User: The target is a cupin domain protein from Pseudomonadota.

Target sequence: MAAAFAVALTFILPVAHAHDAGEETVTPVMKQDIPQNAGDHVLLATVNYAPGQASKAHLHAGPIFAYVLEGHVTSQLGDGPLKTYGPGENWYEPPGTHHTVSRNASDTESAKLLVFAIVDGANPIKQPLPAQ

Starting minibinder sequence: SNNIDLSGMTEKQQKALLAIFLAGQISVRDQIKEIDAQIAEAKKSGASKEEIEALKAEKKGTKKFLKILKIFAKATEEQLKKNQ

Modelled complex:
Amino acid sequence: MAAAFAVALTFILPVAHAHDAGEETVTPVMKQDIPQNAGDHVLLATVNYAPGQASKAHLHAGPIFAYVLEGHVTSQLGDGPLKTYGPGENWYEPPGTHHTVSRNASDTESAKLLVFAIVDGANPIKQPLPAQ
Amino acid sequence: SNNIDLSGMTEKQQKALLAIFLAGQISVRDQIKEIDAQIAEAKKSGASKEEIEALKAEKKGTKKFLKILKIFAKATEEQLKKNQ
């Protein structure tokens, strides 16, 4: 009986969160070899954020173009400004940019991005930030 | 190989992609202009040769990305014409 109460206290900590958290859904649309750069390819994908979802901070080895299809996404690159983008708005991420914040701006509506990325065949599209 | 095949998408999707690729070109061209302004300011401010060369390398990489967006936009336009 005492162990059940300890588990219940652990679950109280999640009540302090404001969001129904979880990671975004990435859906590939197209992968296309780049004729001029052997070994590199274009990845076209959609990224869906349910209400309150956020990506972990990450980086992309290659360049990224992101375009908001639906909803609102809050994004911060490096130590730059935190910006919220709505439908039709877009941004460019130079190679190696730290994507320090990427989240749905809404707790009630979903958001969707289209992402156009250049991916080196040796590197995953998202990499964790260095531990240092 | 080197062929970009968009025929598996609907015409509505192809039109949306074309608009998005054109918007991407505008954003990337604006970034190139910003890098050029940064190079000019660095030269006026007496920045090191290494700092200026880093900006030029960033510009070169950004221009390569613009070229790829143009290739995809052109392929999408060609697919839309084939649908006619």
């Amino acid at each position: 009986m005492a162990a059940a109460f300890a588990v219940a206290l652990t679950f109280i900590l999640p009540v302090a969160h404001a969001h129904d958290a979880g990671e975004e859904t990435v859906t590939p649309v197209m992968k296309q070899d780049i004729p001029q750069n052997a070994g590199d390819h274009v990845l076209l994908a959609t990224v869906n954020y349910a209400p309150g979802q956020a990506s972990k901070a990450h980086l992309h080895a290659g360049p990224i173009f992101a375009y908001v299809l639906e909803g609102h996404v809050t994004s911060q690159l490096g130590d730059g400004p935190l910006k919220t983008y709505g439908p039709g708005e877009n941004w460019y991420e130079p190679p190696g940019t730290h994507h320090t914040v990427s989240r749905n701006a809404s707790d009630t509506e979903s958001a969707k991005l289209l992402v156009f990325a250049i991916v080196d065949g040796a590197n995953p599209i998202k990499q964790p930030l260095p531990a240092q | 190989s080197n062929n970009i095949d968009l025929s598996g998408m609907t015409e509505k999707q192809q039109k949306a992609l074309l608009a998005i690729f054109l918007a991407g070109q505008i954003s990337v061209r604006d970034q190139i202009k910003e890098i050029d302004a940064q190079i000019a300011e660095a030269k006026k401010s007496g920045a090191s040769k290494e700092e200026i060369e880093a900006l030029k390398a960033e510009k070169k990489g950004t221009k390569k990305f613009l070229k790829i967006l143009k290739i995809f936009a052109k392929a999408t336009e060609e697919q839309l014409k084939k649908n006619q």

Advisor: The structures and binding outcomes here are all predictions, with no experimental measurements behind them.

User: In the first round, is the binder replacement G24Y likely to hurt the interaction with the target?

Advisor: Yes, it is predicted to hurt it badly. Gly24, in the binder's first helix, only grazes the target's Phe65, and with tyrosine there no reliable bound arrangement emerges. Glycine has no side chain, so it probably lets the helix lie close to the target where a ring cannot fit. The starting design remains the template, the best design so far, on which each new variant is built.

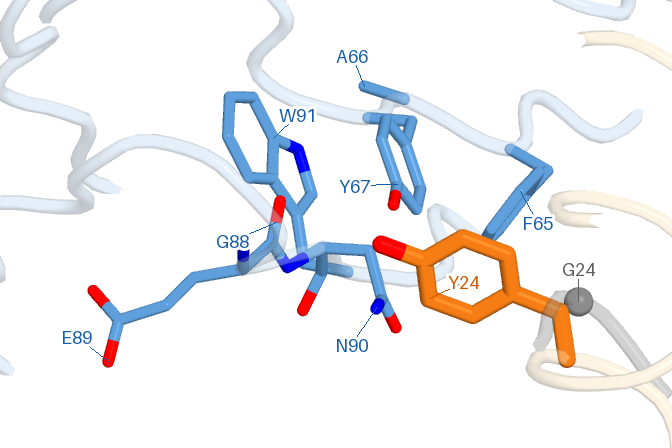
G24Y laid onto the earlier design's pose near target Phe65, Tyr67 and Asn90, with the old residue gray, the new side chain orange and the target's residues blue. These views use one predicted model apiece and draw its polar contacts as dashes; the text goes by what most predictions agree on, which may be fewer bonds.

User: Would I4S be a gain or a loss for binding?

Advisor: A large predicted loss. Ile4, in the binder's opening loop, rests against the target's Gln32, whereas the serine variant cannot be placed with confidence. A small polar side chain may cover too little of that glutamine to hold the loop down. Ile4 stays.

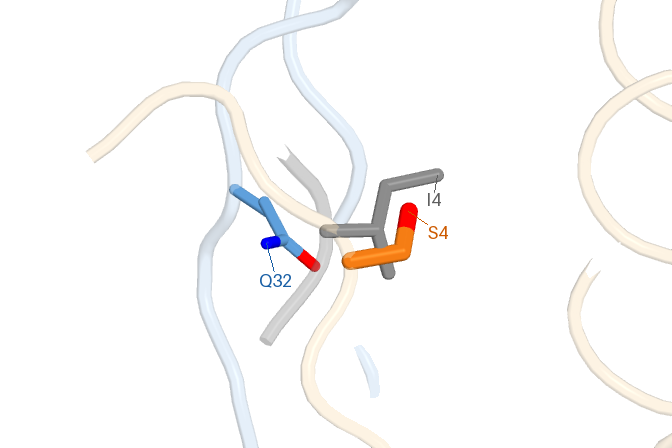
I4S beside the target's Gln32.

User: What does I20W do to binding?

Advisor: It sharply weakens predicted binding. Ile20, on the binder's first helix, sits against the target's Tyr67 and Leu114, both in strands. Tryptophan yields no convincing complex, which suggests that its double ring is too bulky for this spot, however hydrophobic it is. The template is unchanged.

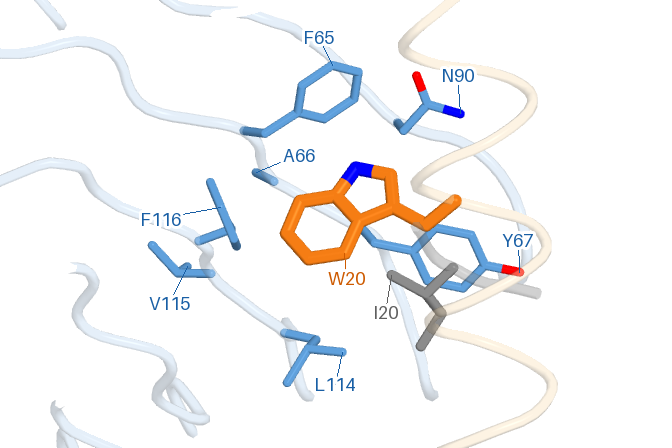
I20W among target Phe65, Tyr67, Leu114 and Phe116.

User: Does the S1A variant bind more tightly than the template?

Advisor: No, it is expected to bind about as tightly. Ser1, at the tip of the binder's opening loop, skims the target's Gln32 and Asp33, and alanine skims the target's Pro35 instead. Such light contacts probably contribute little either way. The template keeps Ser1.

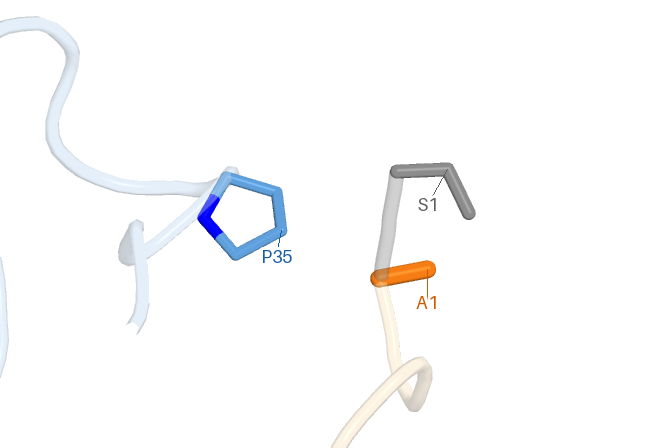
S1A near the target's Pro35, with the old binder laid onto the new pose.

User: Would a variant with Q31L and F72M outcompete the template for the target?

Advisor: No, it is predicted to lose by a wide margin. The binder's Gln31, in the first helix, meets target Tyr92, while its Phe72, in the second, lies against target Gln32, Val42 and Phe116. The variant has no dependable bound structure. Trading a broad ring for flexible methionine could be costly, as could losing the polar amide, but the effects cannot be separated. Neither replacement is kept.

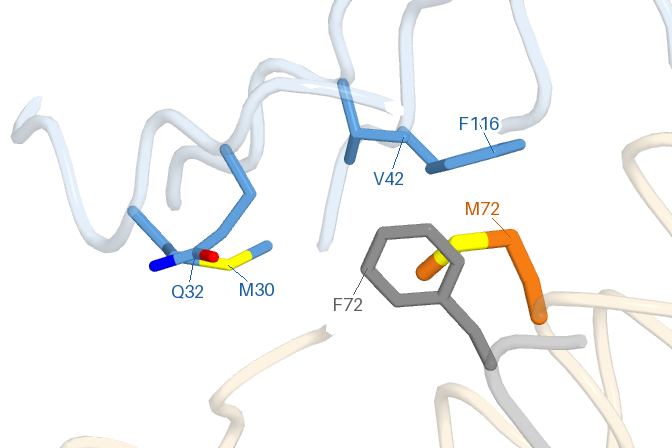
F72M with target Met30, Gln32, Val42 and Phe116.

User: If the Q31H variant were made, would it lose grip on the target?

Advisor: No, its modelled grip tightens. The binder's Gln31 simply leans on target Tyr92, whereas histidine also hydrogen bonds to that tyrosine and reaches Pro94 in a target loop. A polar ring plausibly suits tyrosine, which offers both a flat face and a hydroxyl.

Other contacts shift too. Binder Met9, Ala16 and Leu17 pick up target Leu44, Tyr67 and Leu114, respectively, while binder Ala23, Thr62 and Phe65 let go of target Tyr67, Tyr92 and Phe65. Q31H enters the template.

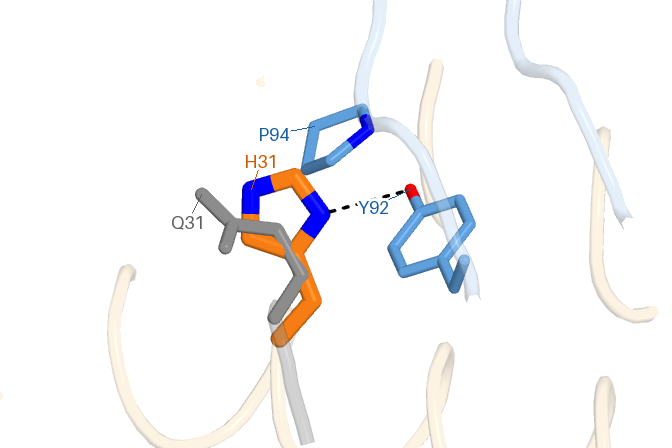
Q31H with target Tyr92 and Pro94, the old binder laid onto the new pose.

User: Is I20L likely to hurt the interaction?

Advisor: No, the prediction is that it helps. At binder position 20, both residues touch target Phe65, Tyr67 and Leu114, so the contacts do not explain the gain. Leucine branches farther from the backbone and generally suits helices better, which may play a part. The template now carries I20L and Q31H.

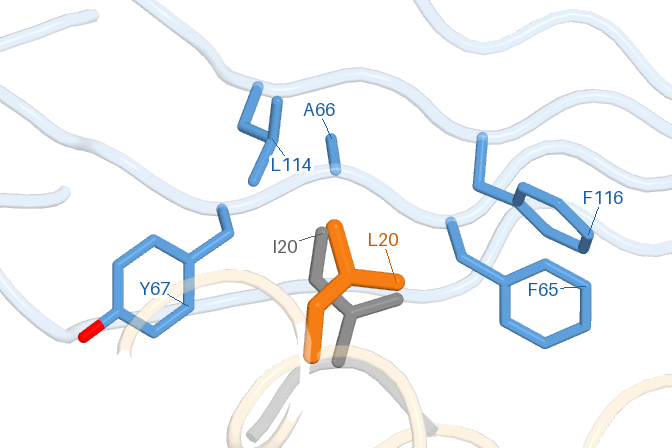
I20L amid target Phe65, Tyr67, Leu114 and Phe116.

User: Is S27I a gain or a loss in this round?

Advisor: A heavy loss, as computed. Ser27, in the binder's first helix, lies against target Tyr92 in the template, and isoleucine leaves the binder without a trustworthy placement. The space seems too tight for a larger, branched side chain. Serine stays.

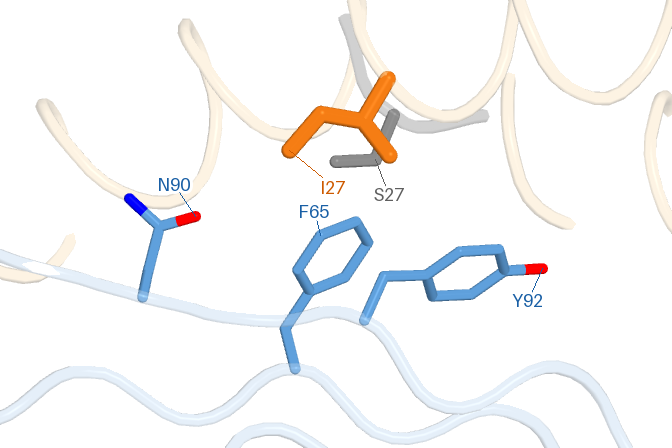
S27I near target Phe65, Asn90 and Tyr92.

User: What do L20V and G24S together do to binding?

Advisor: They greatly weaken it in the prediction. Binder Leu20 reaches target Phe65, Tyr67 and Leu114, but the shorter valine misses Phe65. Serine at binder position 24 now presses on that ring, which glycine only brushes. Binder Ala16 also loses target Tyr67, while binder Ile68 gains target Ile34. A gap at position 20, crowding at 24, or both could be responsible. Neither replacement goes forward.

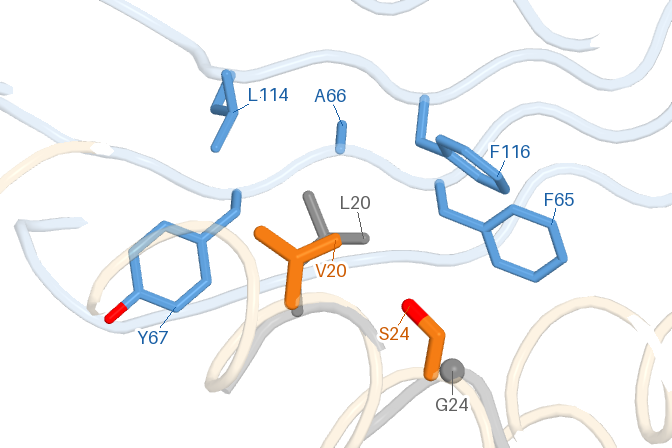
L20V and G24S with target Phe65, Tyr67, Leu114 and Phe116.

User: Does the M9L variant hold the target more tightly than the template does?

Advisor: No, its computed hold is about the same. In the binder's opening loop, methionine and leucine both cover target Val29 and Leu44, so either hydrophobic chain seems adequate. An added contact between binder Ile68 and target Ile34 brings no evident benefit. Met9 remains.

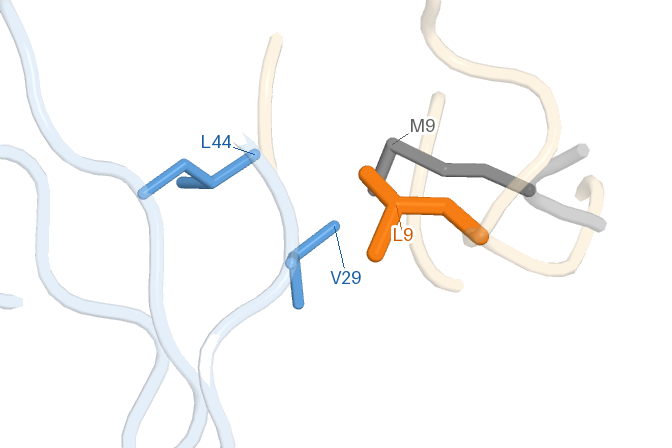
M9L beside target Val29 and Leu44.

User: Would the L17N variant outcompete the template?

Advisor: Plausibly not; they are predicted to be evenly matched. Leu17, in the binder's first helix, touches target Leu44 and Leu114, and asparagine keeps only Leu44. Binder Met9 moves from target Leu44 to Met30, and binder Ala16 loses target Tyr67. Meanwhile binder Asp5 gains a backbone hydrogen bond to target Gln32, and binder Gln13 meets target Val29. These gains may offset the losses. The template keeps Leu17.

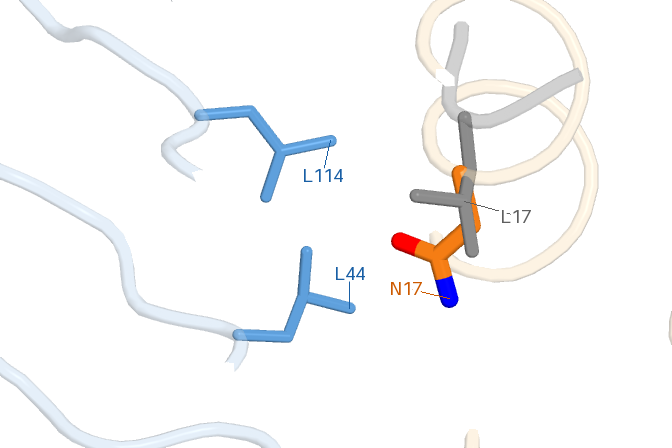
L17N with target Leu44 and Leu114.

User: If G24Y were made on the current template, would the binder lose grip?

Advisor: Yes, its grip is expected to loosen drastically. Binder Gly24 still makes only glancing contact with target Phe65, and tyrosine again gives no credible complex. The replacements at binder positions 20 and 31 have apparently opened no room for a ring, and glycine stays.

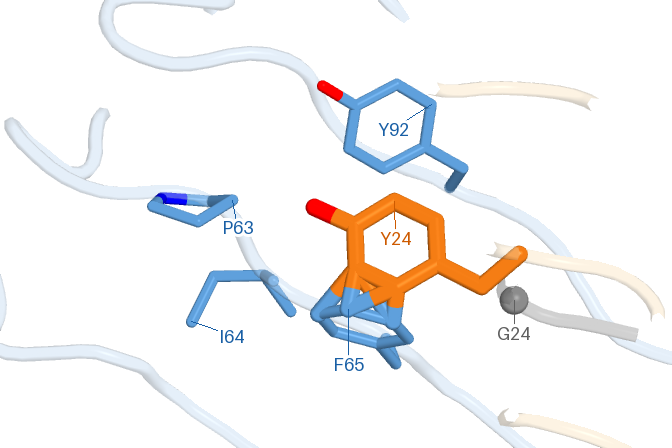
G24Y near target Pro63, Ile64, Phe65 and Tyr92.

User: Are L69F and F72M together likely to harm the interaction?

Advisor: Yes, severe harm is predicted. On the binder's second helix, Leu69 contacts target Phe65 and Phe116, and Phe72 spans target Met30, Gln32, Val42 and Phe116. Where the variant would sit is uncertain. Both pairs containing F72M fare badly, which casts suspicion on removing that ring, but neither isolates it, and phenylalanine at 69 could itself cause crowding. The template stands.

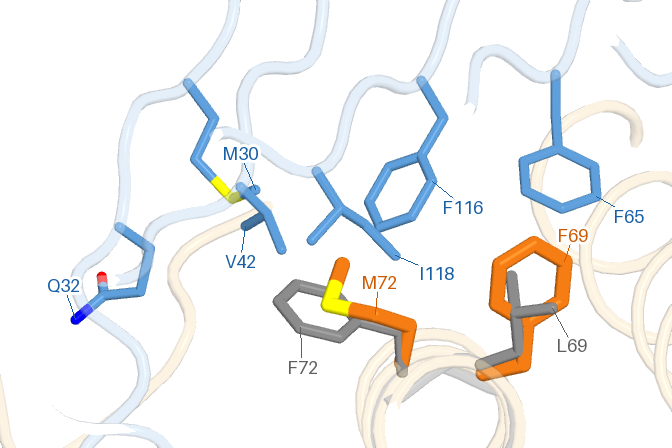
L69F and F72M with target Met30, Gln32, Val42, Phe65 and Phe116.

User: Would G24P be a gain or a loss?

Advisor: A large loss in modelled binding. Proline at binder position 24 makes fuller contact with target Phe65 than glycine does, but more contact need not mean a better fit. Its ring adds bulk and it lacks the backbone hydrogen that helices use for bonding, so it may both crowd the target and distort the helix. Gly24 is retained.

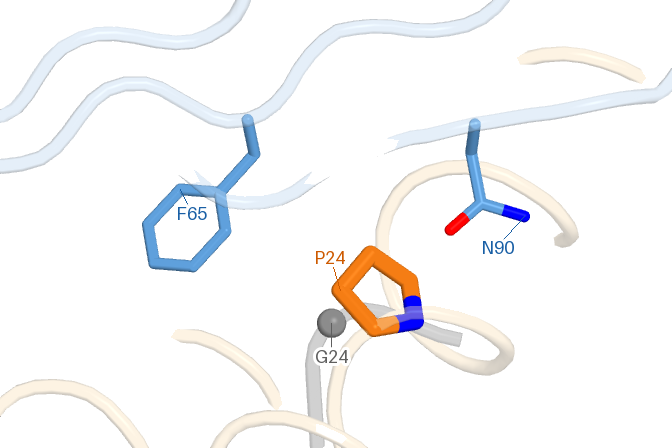
G24P beside target Phe65 and Asn90.

User: What does the pair A19N and S27T do to binding?

Advisor: It is predicted to weaken binding considerably. In the binder's first helix, position 19 touches target Tyr67 as either alanine or asparagine. Threonine at 27 keeps serine's contact with target Tyr92 and adds target Phe65. The binder's own Phe65 leaves target Pro95 and gains target Phe65 and Phe116, and binder His31 loses its hydrogen bond to target Tyr92. Threonine's extra methyl may disturb this corner, in keeping with S27I, although A19N could share the blame. Both are set aside.

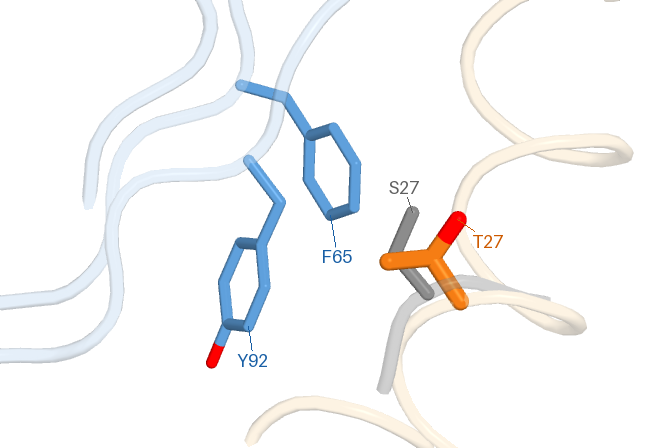
S27T with target Phe65 and Tyr92.

User: Does a variant with A16N and F65T bind more tightly than the template?

Advisor: Yes, more tightly, by prediction. In the binder's first helix, Ala16 touches target Tyr67, and asparagine extends that contact to target Leu69. In its second helix, Phe65 meets target Pro63, Pro95 and Ile118; threonine keeps Pro63 and Ile118 and exchanges Pro95 for the target's Phe65. Binder Met9 loses target Val29. Longer reach at 16 or an easier fit at 65 might explain the gain, but neither can be credited alone. Both join the template.

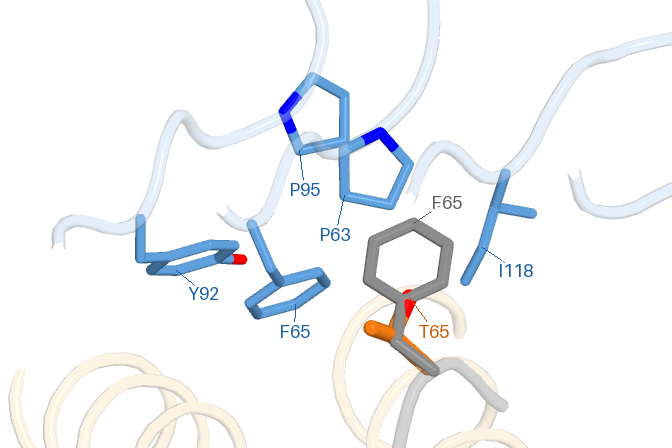
The binder's F65T among target Pro63, Phe65, Tyr92, Pro95 and Ile118.

User: Would the L20W variant outcompete this template?

Advisor: No, it is expected to fall far behind. Binder Leu20 now nestles against target Phe65, Tyr67, Leu114 and Phe116. Tryptophan touches these along with target Leu44, Ala66, Asn90 and Val115, but binder Asn16 loses target Tyr67 and Leu69, and binder Met9 loses target Leu44. The large ring appears to wedge its neighbours off the surface, consistent with I20W. Leu20 stays.

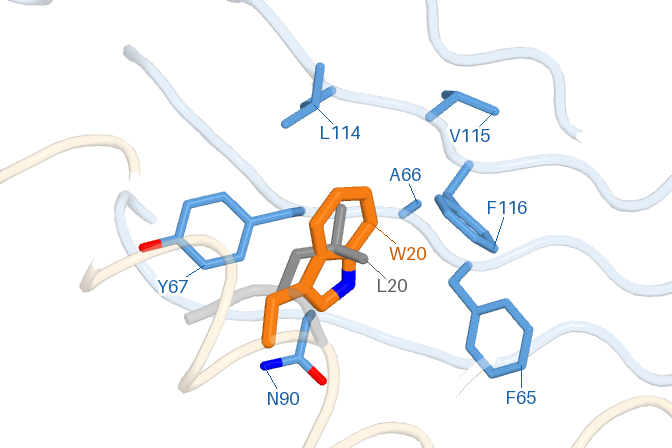
L20W with target Phe65, Tyr67, Asn90, Leu114 and Phe116.

User: With A23S and I71Q, would the binder lose grip?

Advisor: No, its predicted grip stays about the same. Ala23, in the binder's first helix, hardly reaches target Asn90, while serine hydrogen bonds to it. Position 71, in the second helix, has no lasting target contact with either residue, and binder Ile4 slips off target Gln32. The new bond may do little more than replace bonds to water. Neither replacement is adopted.

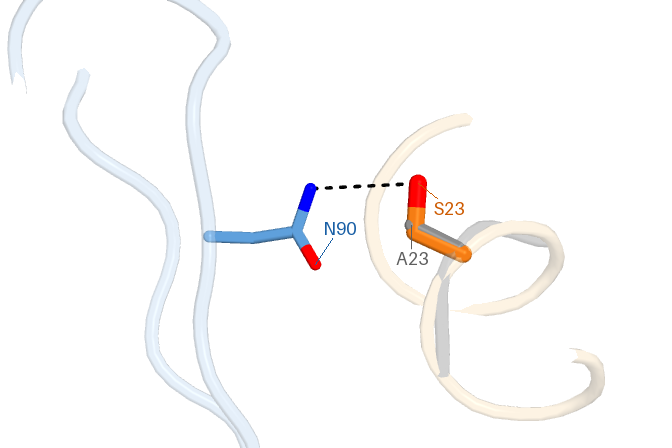
A23S beside the target's Asn90.

User: Is I71Y likely to hurt the interaction?

Advisor: No, the computed interaction is essentially unchanged. Neither isoleucine nor tyrosine at binder position 71 engages the target consistently, which probably explains the tolerance. Binder Ile4 again loses target Gln32 without apparent cost, so that contact alone may not account for the I4S result. The template keeps Ile71.

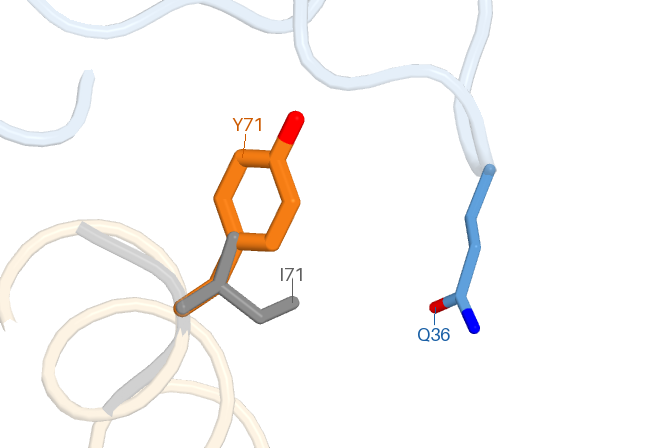
I71Y with the target's Gln36.

User: Which design comes out best overall?

Advisor: The template carrying A16N, I20L, Q31H and F65T. It is predicted to bind far better than the starting design, and its interface is modelled with confidence.

Its sequence: SNNIDLSGMTEKQQKNLLALFLAGQISVRDHIKEIDAQIAEAKKSGASKEEIEALKAEKKGTKKTLKILKIFAKATEEQLKKNQ

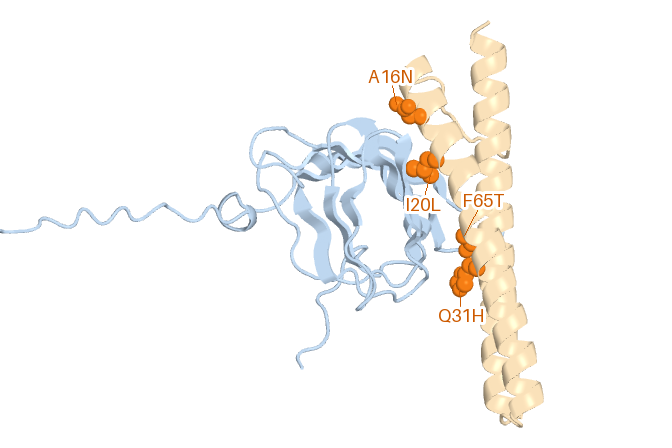
The whole final complex, with the target pale blue, the binder pale orange and the side chains that differ from the start as orange spheres.

User: What does this target want from a binder?

Advisor: The predictions favor closely fitted coverage of the target's aromatic and hydrophobic strand residues, especially Phe65, Tyr67, Tyr92, Leu114 and Phe116. On the binder's first helix, that means leucine at 20, glycine at 24 and a small serine at 27, with histidine at 31 to lie against target Tyr92 and hydrogen bond to it. Asparagine at binder position 16 and threonine at 65 are favored as a pair.

On the binder's second helix, the favored design keeps hydrophobic Ile68, Leu69 and Phe72 around target Phe116. Binder Lys64 forms a modelled salt bridge with target Asp40, though no round tests its worth. In the opening loop, isoleucine at 4 is strongly preferred to serine, while binder positions 1, 9, 17, 23 and 71 tolerate the replacements tried.

The predictions argue against tryptophan at binder position 20, tyrosine or proline at 24, and isoleucine at 27. Valine at 20, serine at 24, threonine at 27 and methionine at 72 are also suspect, though only from paired replacements. Where the first helix lies close to the target, a side chain of suitable size appears to matter more than extra contacts.